# Minibinder design against a Bacillaceae peptidyl-prolyl cis-trans isomerase

The target was a peptidyl-prolyl cis-trans isomerase from Bacillaceae.

Target sequence: MIIQIKGNVTYPITLDPTVWIFDDRKIKWEDAFSVGYESEVEEDEVTEHNNRIRPPVHNSVTKQNKKDVLNHSYVMPIIEFLGHAEVSNDAKEAILESDTTSTTITLDQLEQSLLLFAVDGSVVKDQGPAHLYFDDGSNREHPIKGIKKIHIQ

Starting minibinder: DEELLYRFLDYVEDMYGEEAARRFREAYRMYEEGYSEEEFYNFFVSRDPEEGAWVFRLFIAFIRYLRQ

Predicted complex (target, then binder):
Amino acid sequence: MIIQIKGNVTYPITLDPTVWIFDDRKIKWEDAFSVGYESEVEEDEVTEHNNRIRPPVHNSVTKQNKKDVLNHSYVMPIIEFLGHAEVSNDAKEAILESDTTSTTITLDQLEQSLLLFAVDGSVVKDQGPAHLYFDDGSNREHPIKGIKKIHIQ
Amino acid sequence: DEELLYRFLDYVEDMYGEEAARRFREAYRMYEEGYSEEEFYNFFVSRDPEEGAWVFRLFIAFIRYLRQ
Repeated sequence: MIIQIKGNVTYPITLDPTVWIFDDRKIKWEDAFSVGYESEVEEDEVTEHNNRIRPPVHNSVTKQNKKDVLNHSYVMPIIEFLGHAEVSNDAKEAILESDTTSTTITLDQLEQSLLLFAVDGSVVKDQGPAHLYFDDGSNREHPIKGIKKIHIQ
Repeated sequence: DEELLYRFLDYVEDMYGEEAARRFREAYRMYEEGYSEEEFYNFFVSRDPEEGAWVFRLFIAFIRYLRQ
């Protein structure tokens, strides 16, 4: 249940959504479409560091919320992984490939993409492992499903 | 901890099927008895080397989450 990022990149990478349920970079679905809007400036969200902006009691909050992790739906920002691939400066597009379809989007759209990987404590059951949403909500009614490969060009 | 395990077994079953969930539950009992990471790896891959390696990674992530 993997997604490959390859093509016009220095380092091809493989995404493994199965462990994202325990990744602190995940975003609750109800918060997903505000990621690019308002809150990043307010909270000093430093994108290069995990857990560095949390108050000293963030481990206590994590302990109190451990059972709650399976009560929410979550997305993972794909930008968290694109830096590791070192996409070439001349790249312009991404081809999103499933078993049956191929969808071309701009690199800017890819960089703003969120991957829904968990629904109310369950995996994504219809054309998993993840559904791709743009963070502006423009495809919210029709997310891109079943993605196996992301080809940068 | 056991309440979270019980609910997470449904997640494992949805991802890898009923047999993987049963093995995940058995591995948790082994964790309570103090087994090592190497023993968990061997336990998971002994039946299915490819799927077992994926389930092993998920199990280790789960245990680390519990210890936070």

All structures and outcomes here were computed, not measured, with each swap judged by how a prediction model rated the interface.

## Binder helix 4 along the target surface

Trial 1 made the swap Y65W in helix 4, and it scored above the starting design. The tyrosine had packed against the target's F22, K66 and V69. Tryptophan kept those contacts and the hydrogen bond from its own backbone to K66, and also reached the target's V61. Its broader ring probably covered enough extra nonpolar surface to outweigh the loss of the tyrosine's side-chain hydrogen bond to the K66 backbone. Y65W was carried forward.

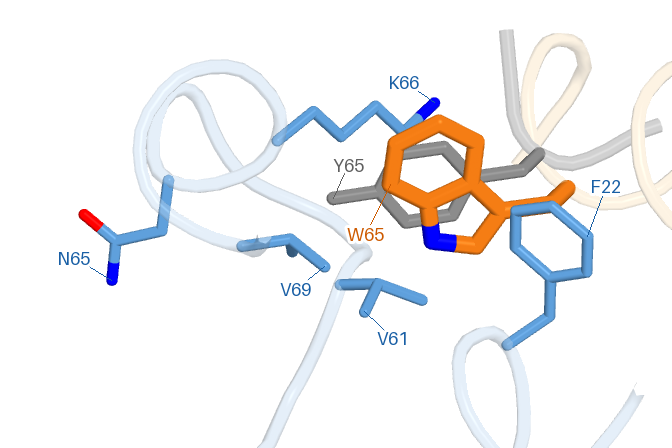
Y65W beside the target's F22, V61, N65, K66 and V69, with the old side chain gray, the new one orange and target residues blue. These views use one predicted model apiece and draw its polar contacts as dashes; some don't hold up in repeat predictions, and the text doesn't count them.

In trial 2, L58P scored below the best design so far. Leucine in helix 4 had rested on the target's T18 and V19, whereas proline only grazed these residues and F22. The binder's W54 and Y11 also lost some packing. Shorter reach is a likely cause, and proline may have strained the helix as well.

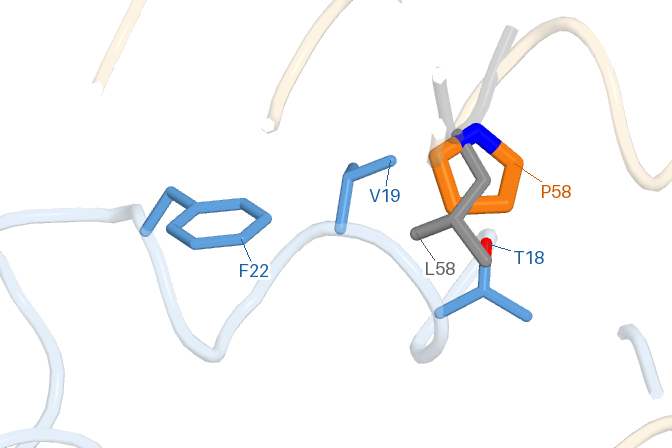
L58P with the target's T18, V19 and F22.

## Binder side chains facing K66, K67 and F22

L4A, in trial 3, also came in below the best design so far. This helix 1 leucine had lain against the target's K66 and K67, while alanine made no lasting contact. Lysines offer a stretch of nonpolar carbon beneath their charged tips, and alanine was presumably too short to use it.

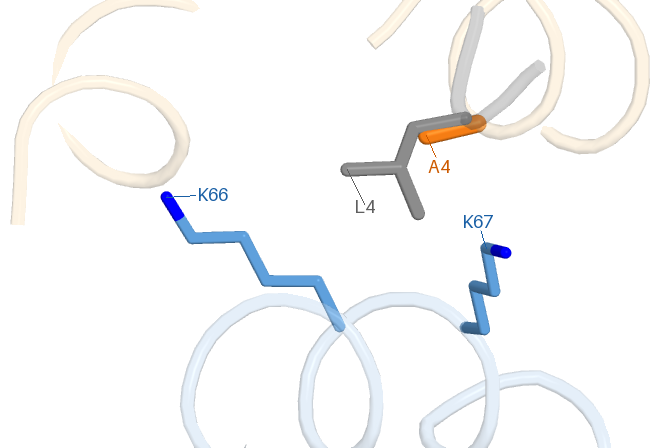
L4A with the target's K66 and K67.

Trial 4 tested F62D, which scored far below the best design so far. The helix 4 phenylalanine had packed against the target's F22. With aspartate, the model could not place the binder reliably, so there were no new contacts to interpret. A charge beside an aromatic ring is costly to shield from water, though the swap could also have disturbed the binder's fold.

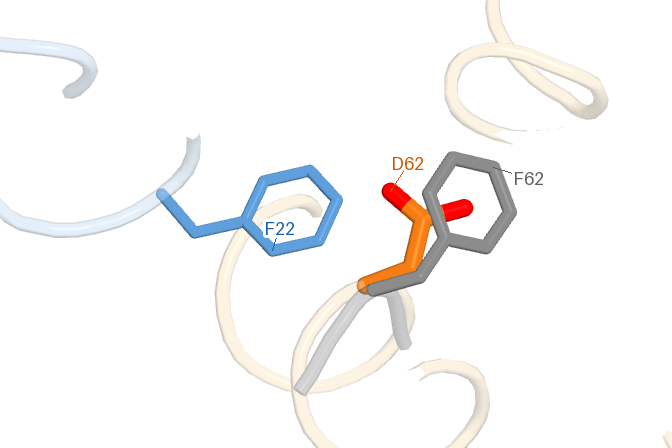
F62D beside the target's F22, with the variant overlaid on the earlier design's pose.

With F8A, trial 5 fell far below the best design so far. The binder's F8 had met the target's F22 from helix 1, but alanine merely brushed the target's L70. The binder's L58 shifted its contact from T18 to F22, apparently without replacing the missing ring. Together with trial 4, this suggested that F22 needed nonpolar cover from both helices.

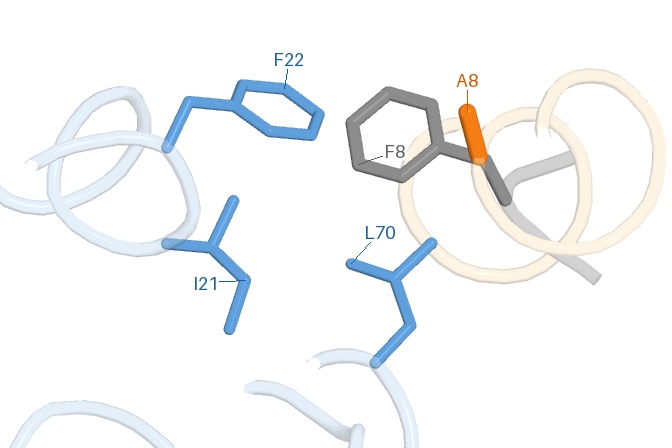
F8A with the target's I21, F22 and L70.

## Around the target's T18

Trial 6, Y16F, scored above the best design so far. The helix 1 tyrosine had scarcely reached the target's T18, and phenylalanine packed against it. Removing the hydroxyl may have let the ring settle closer to the threonine. Nearby, the binder's Y11 gained contact with the target's L70, and L58 traded V19 for F22. Y16F joined Y65W in the design.

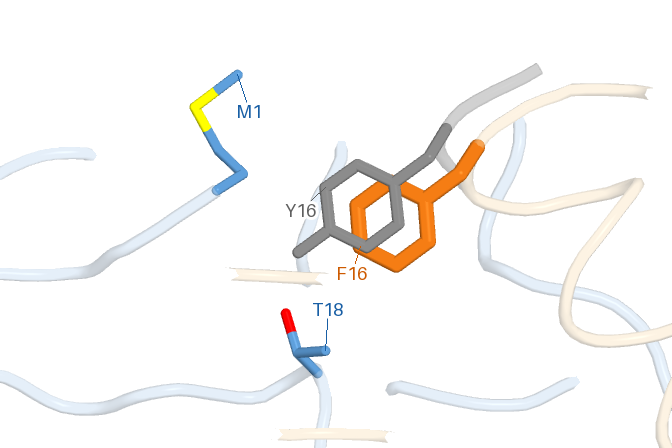
Y16F with the target's M1 and T18.

The pair F16E+R67T in trial 7 landed far below the best design so far. Glutamate gave up the ring's packing on the target's T18 and only skimmed T18 and M1. At binder position 67, in helix 4, arginine and threonine both had marginal contact with the target's K66. The binder's W54 also lost the target's I2 and D16, and L4 lost K67. The contacts made F16E the likelier cause, but neither swap was tested alone.

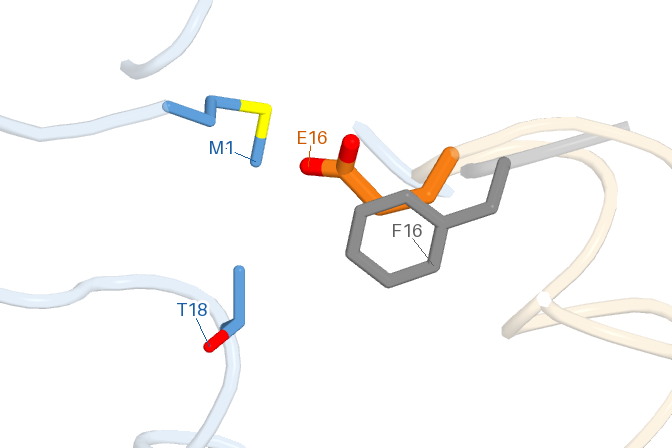
F16E with the target's M1 and T18.

In trial 8, L58A scored below the best design so far. Leucine had by then been packing on the target's T18 and F22; alanine made only glancing contact with them and V19. The binder's F8 and Y11 both lost the target's I21. Since alanine suits helices, this pointed to missing bulk as a problem shared with proline.

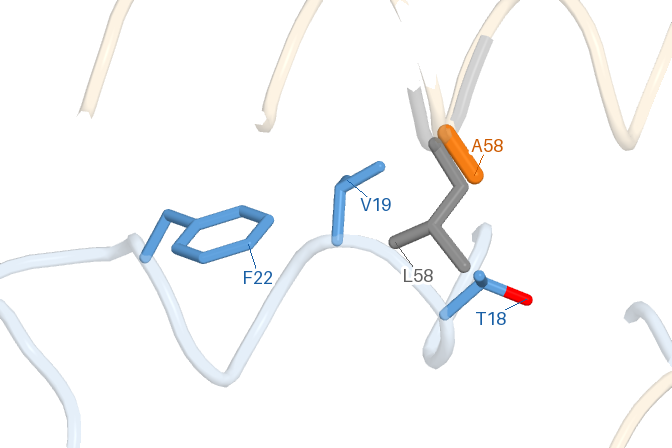
L58A with the target's T18, V19 and F22.

## Across the two binder helices and the C-terminus

E3Y scored about level with the best design so far in trial 9 and was not kept. The helix 1 glutamate had formed a salt bridge with the target's K67, and tyrosine packed against that lysine instead. The binder's R7 lost its hydrogen bond to the K67 backbone. The lysine seemed to accept either a charged partner or a ring.

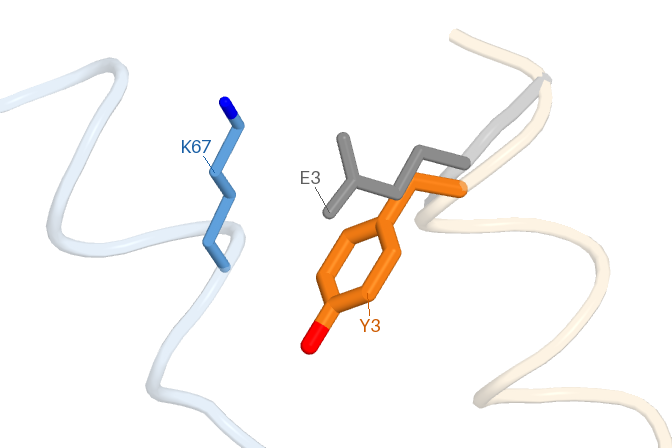
E3Y with the target's K67.

Trial 10 tried L58Y, which roughly tied with the best design so far, so leucine stayed. Tyrosine packed on the target's T18 and F22 just as leucine had, and the binder's F8 picked up V69. Alongside proline and alanine, this suggested that position 58 needed enough bulk but gained little from more.

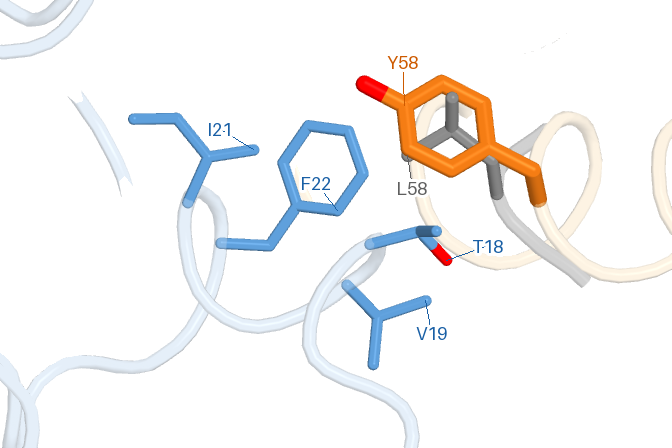
L58Y with the target's T18, V19, I21 and F22.

Q68R, at the binder's C-terminus, scored about the same as the best design so far in trial 11 and was set aside. Arginine retained the glutamine's backbone hydrogen bond to the target's K66 and added a salt bridge to the target's D24. An ion pair at a chain end may contribute little, because water competes for both charges.

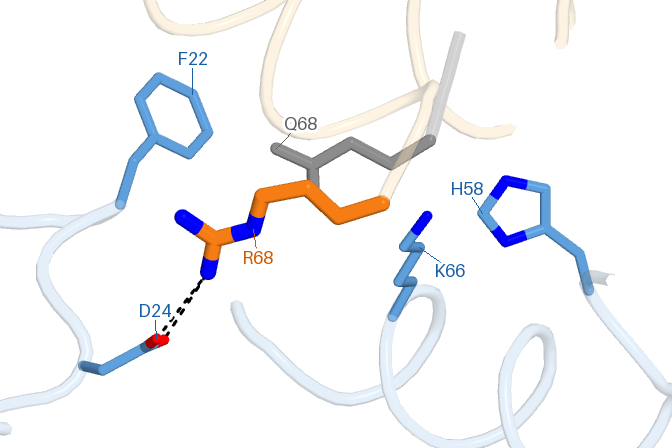
Q68R with the target's F22, D24, H58 and K66.

In trial 12, R7Q was on a par with the best design so far and was not adopted. The helix 1 arginine had hydrogen-bonded to the target's N71 and the backbone of K67. Glutamine simply packed against K67, so those hydrogen bonds appeared to be replaceable.

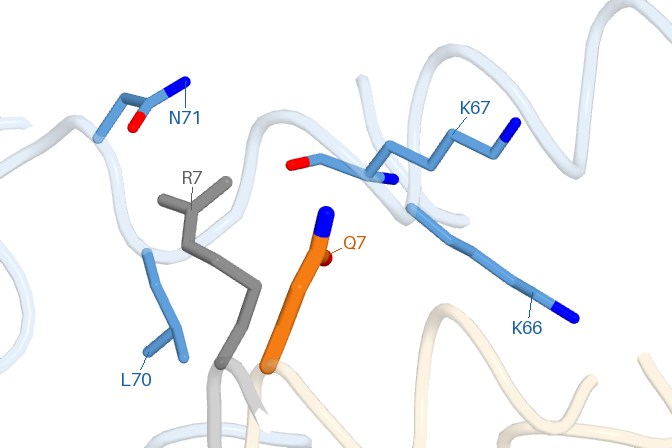
R7Q with the target's K66, K67, L70 and N71.

W54R left trial 13 about even with the best design so far, and tryptophan remained. This helix 4 ring had packed on the target's I2 and D16. Arginine instead formed a salt bridge with D16, hydrogen-bonded to T18 and the M1 backbone, and packed against M1. This mixed polar and nonpolar surface seemed to suit either long side chain.

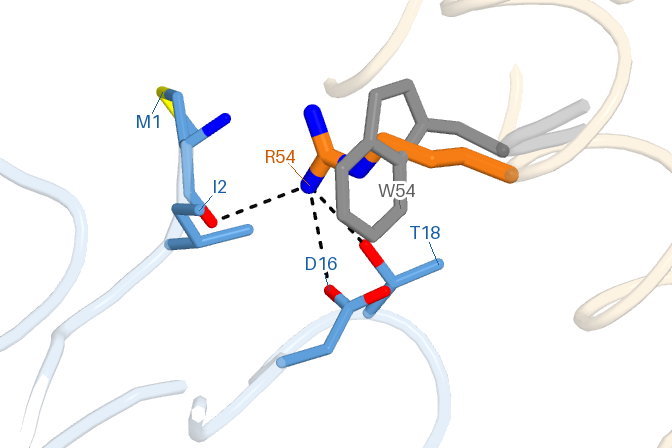
W54R with the target's M1, I2, D16 and T18.

## The target's V123, K66 and V19 surfaces

Trial 14 combined R7I+M15I, both in helix 1, and scored above the best design so far. I7 exchanged the arginine's hydrogen bonds for packing on the target's K67 and L70, while I15 contacted the target's T18 and V123 as methionine had. The binder's Y11 gained a hydrogen bond to the T18 backbone and F8 reached V69, although Y11 lost S122, and F16 and L58 lost T18. The compact nonpolar side chains may have seated the helix better, but their separate effects were unknown. Both were carried forward.

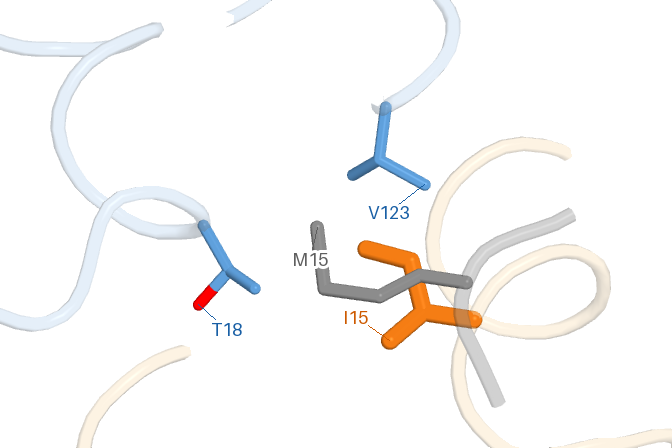
M15I with the target's T18 and V123.

L66N, near the end of helix 4, scored about level with the best design so far in trial 15 and was dropped. Leucine and asparagine each engaged the target's K66 only through a hydrogen bond from the binder's backbone. A nonpolar side chain therefore seemed unnecessary here.

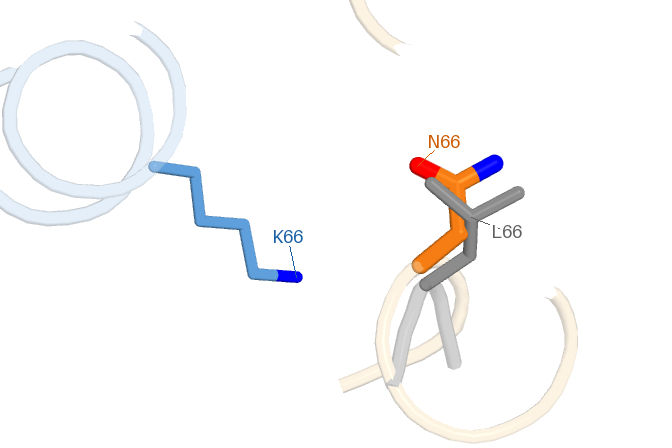
L66N with the target's K66.

In trial 16, Y11F scored far below the best design so far. The helix 1 tyrosine had hydrogen-bonded to the backbone of the target's T18 while packing on I21, L70, G121 and V123. Phenylalanine kept I21 and V123 and touched S122, but lost the rest. The binder's D1 also lost its salt bridge to the target's K63, and F8 lost V69. As only a hydroxyl was removed, that group probably anchored the ring, unlike the one at position 16.

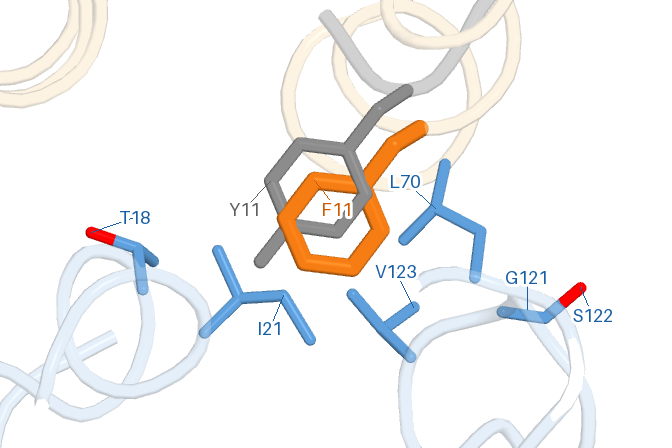
Y11F with the target's T18, I21, L70, G121, S122 and V123.

Trial 17, L66D, came out above the best design so far and was kept. The backbone hydrogen bond to the target's K66 persisted, and the only added contact was the binder's E3 packing on the target's K63, so direct contacts explained little. Because the similarly sized, neutral asparagine had made no difference, the negative charge may have helped by complementing the target's K63, K66 and K67.

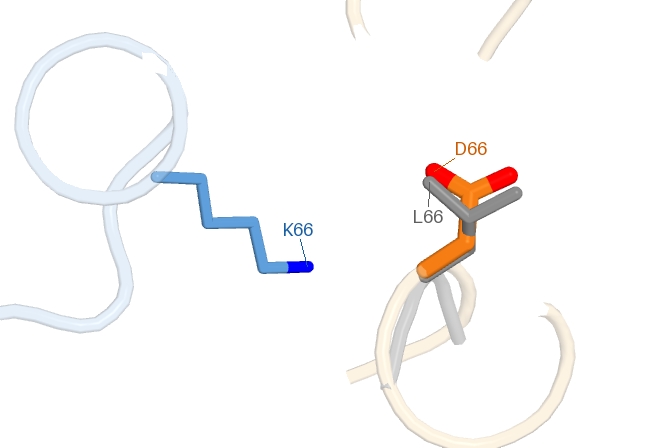
L66D with the target's K66.

A61V in trial 18 scored far below the best design so far. The helix 4 alanine had sat against the target's V19 and F22, and with valine the model found no dependable arrangement of the complex. The branched side chain may have been too large for that space, and valine is also less favorable in a helix.

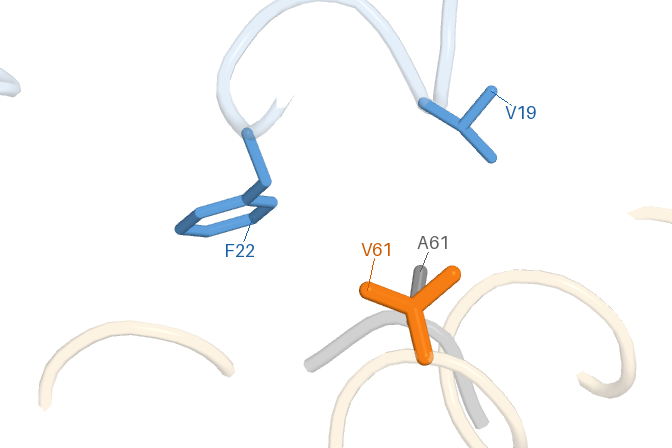
A61V with the target's V19 and F22.

## The resulting complex

The best design overall came from trial 17 and carried R7I+M15I+Y16F+Y65W+L66D. It scored far above the starting design, and its interface was predicted with confidence.

Final sequence: DEELLYIFLDYVEDIFGEEAARRFREAYRMYEEGYSEEEFYNFFVSRDPEEGAWVFRLFIAFIRWDRQ

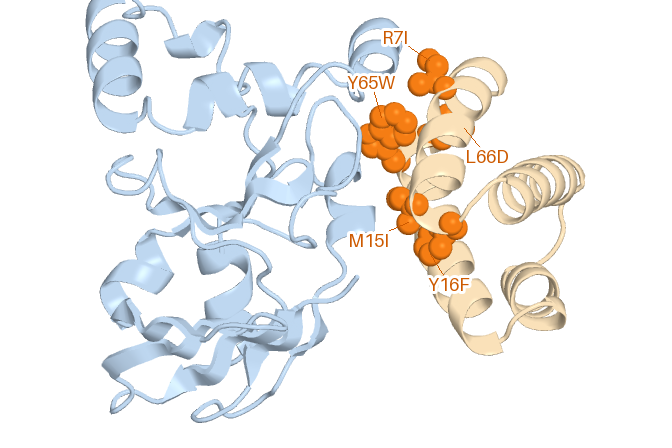
The whole final complex, with the target pale blue, the binder pale orange and side chains that differ from the start as orange spheres.

## What this target wants from a binder

The predictions favored close nonpolar cover of the target's F22 and its neighbors V19, I21, V69 and L70. The binder supplied this with phenylalanines at 8 and 62, tryptophan at 65 and a small alanine at 61. Tyrosine at 11 was central too, combining ring packing with a hydrogen bond to the target's T18 backbone.

Around that core, the predictions favored leucine at binder position 4, phenylalanine at 16, and isoleucines at 7 and 15, tested as a pair. Position 58 did best with leucine or tyrosine, although its packing on the target had faded in the final model. Near the target's lysines, the binder's D1 and E3 formed salt bridges and aspartate was preferred at 66, while D14 paired with the target's K125. Positions 3, 54 and 68 tolerated quite different chemistry, and new salt bridges from 54 or 68 brought no predicted gain.

The changes to avoid, by these predictions, were shrinking binder positions 4, 8 or 58, putting aspartate at 62, enlarging 61 to valine, removing the Y11 hydroxyl, and the pair F16E+R67T.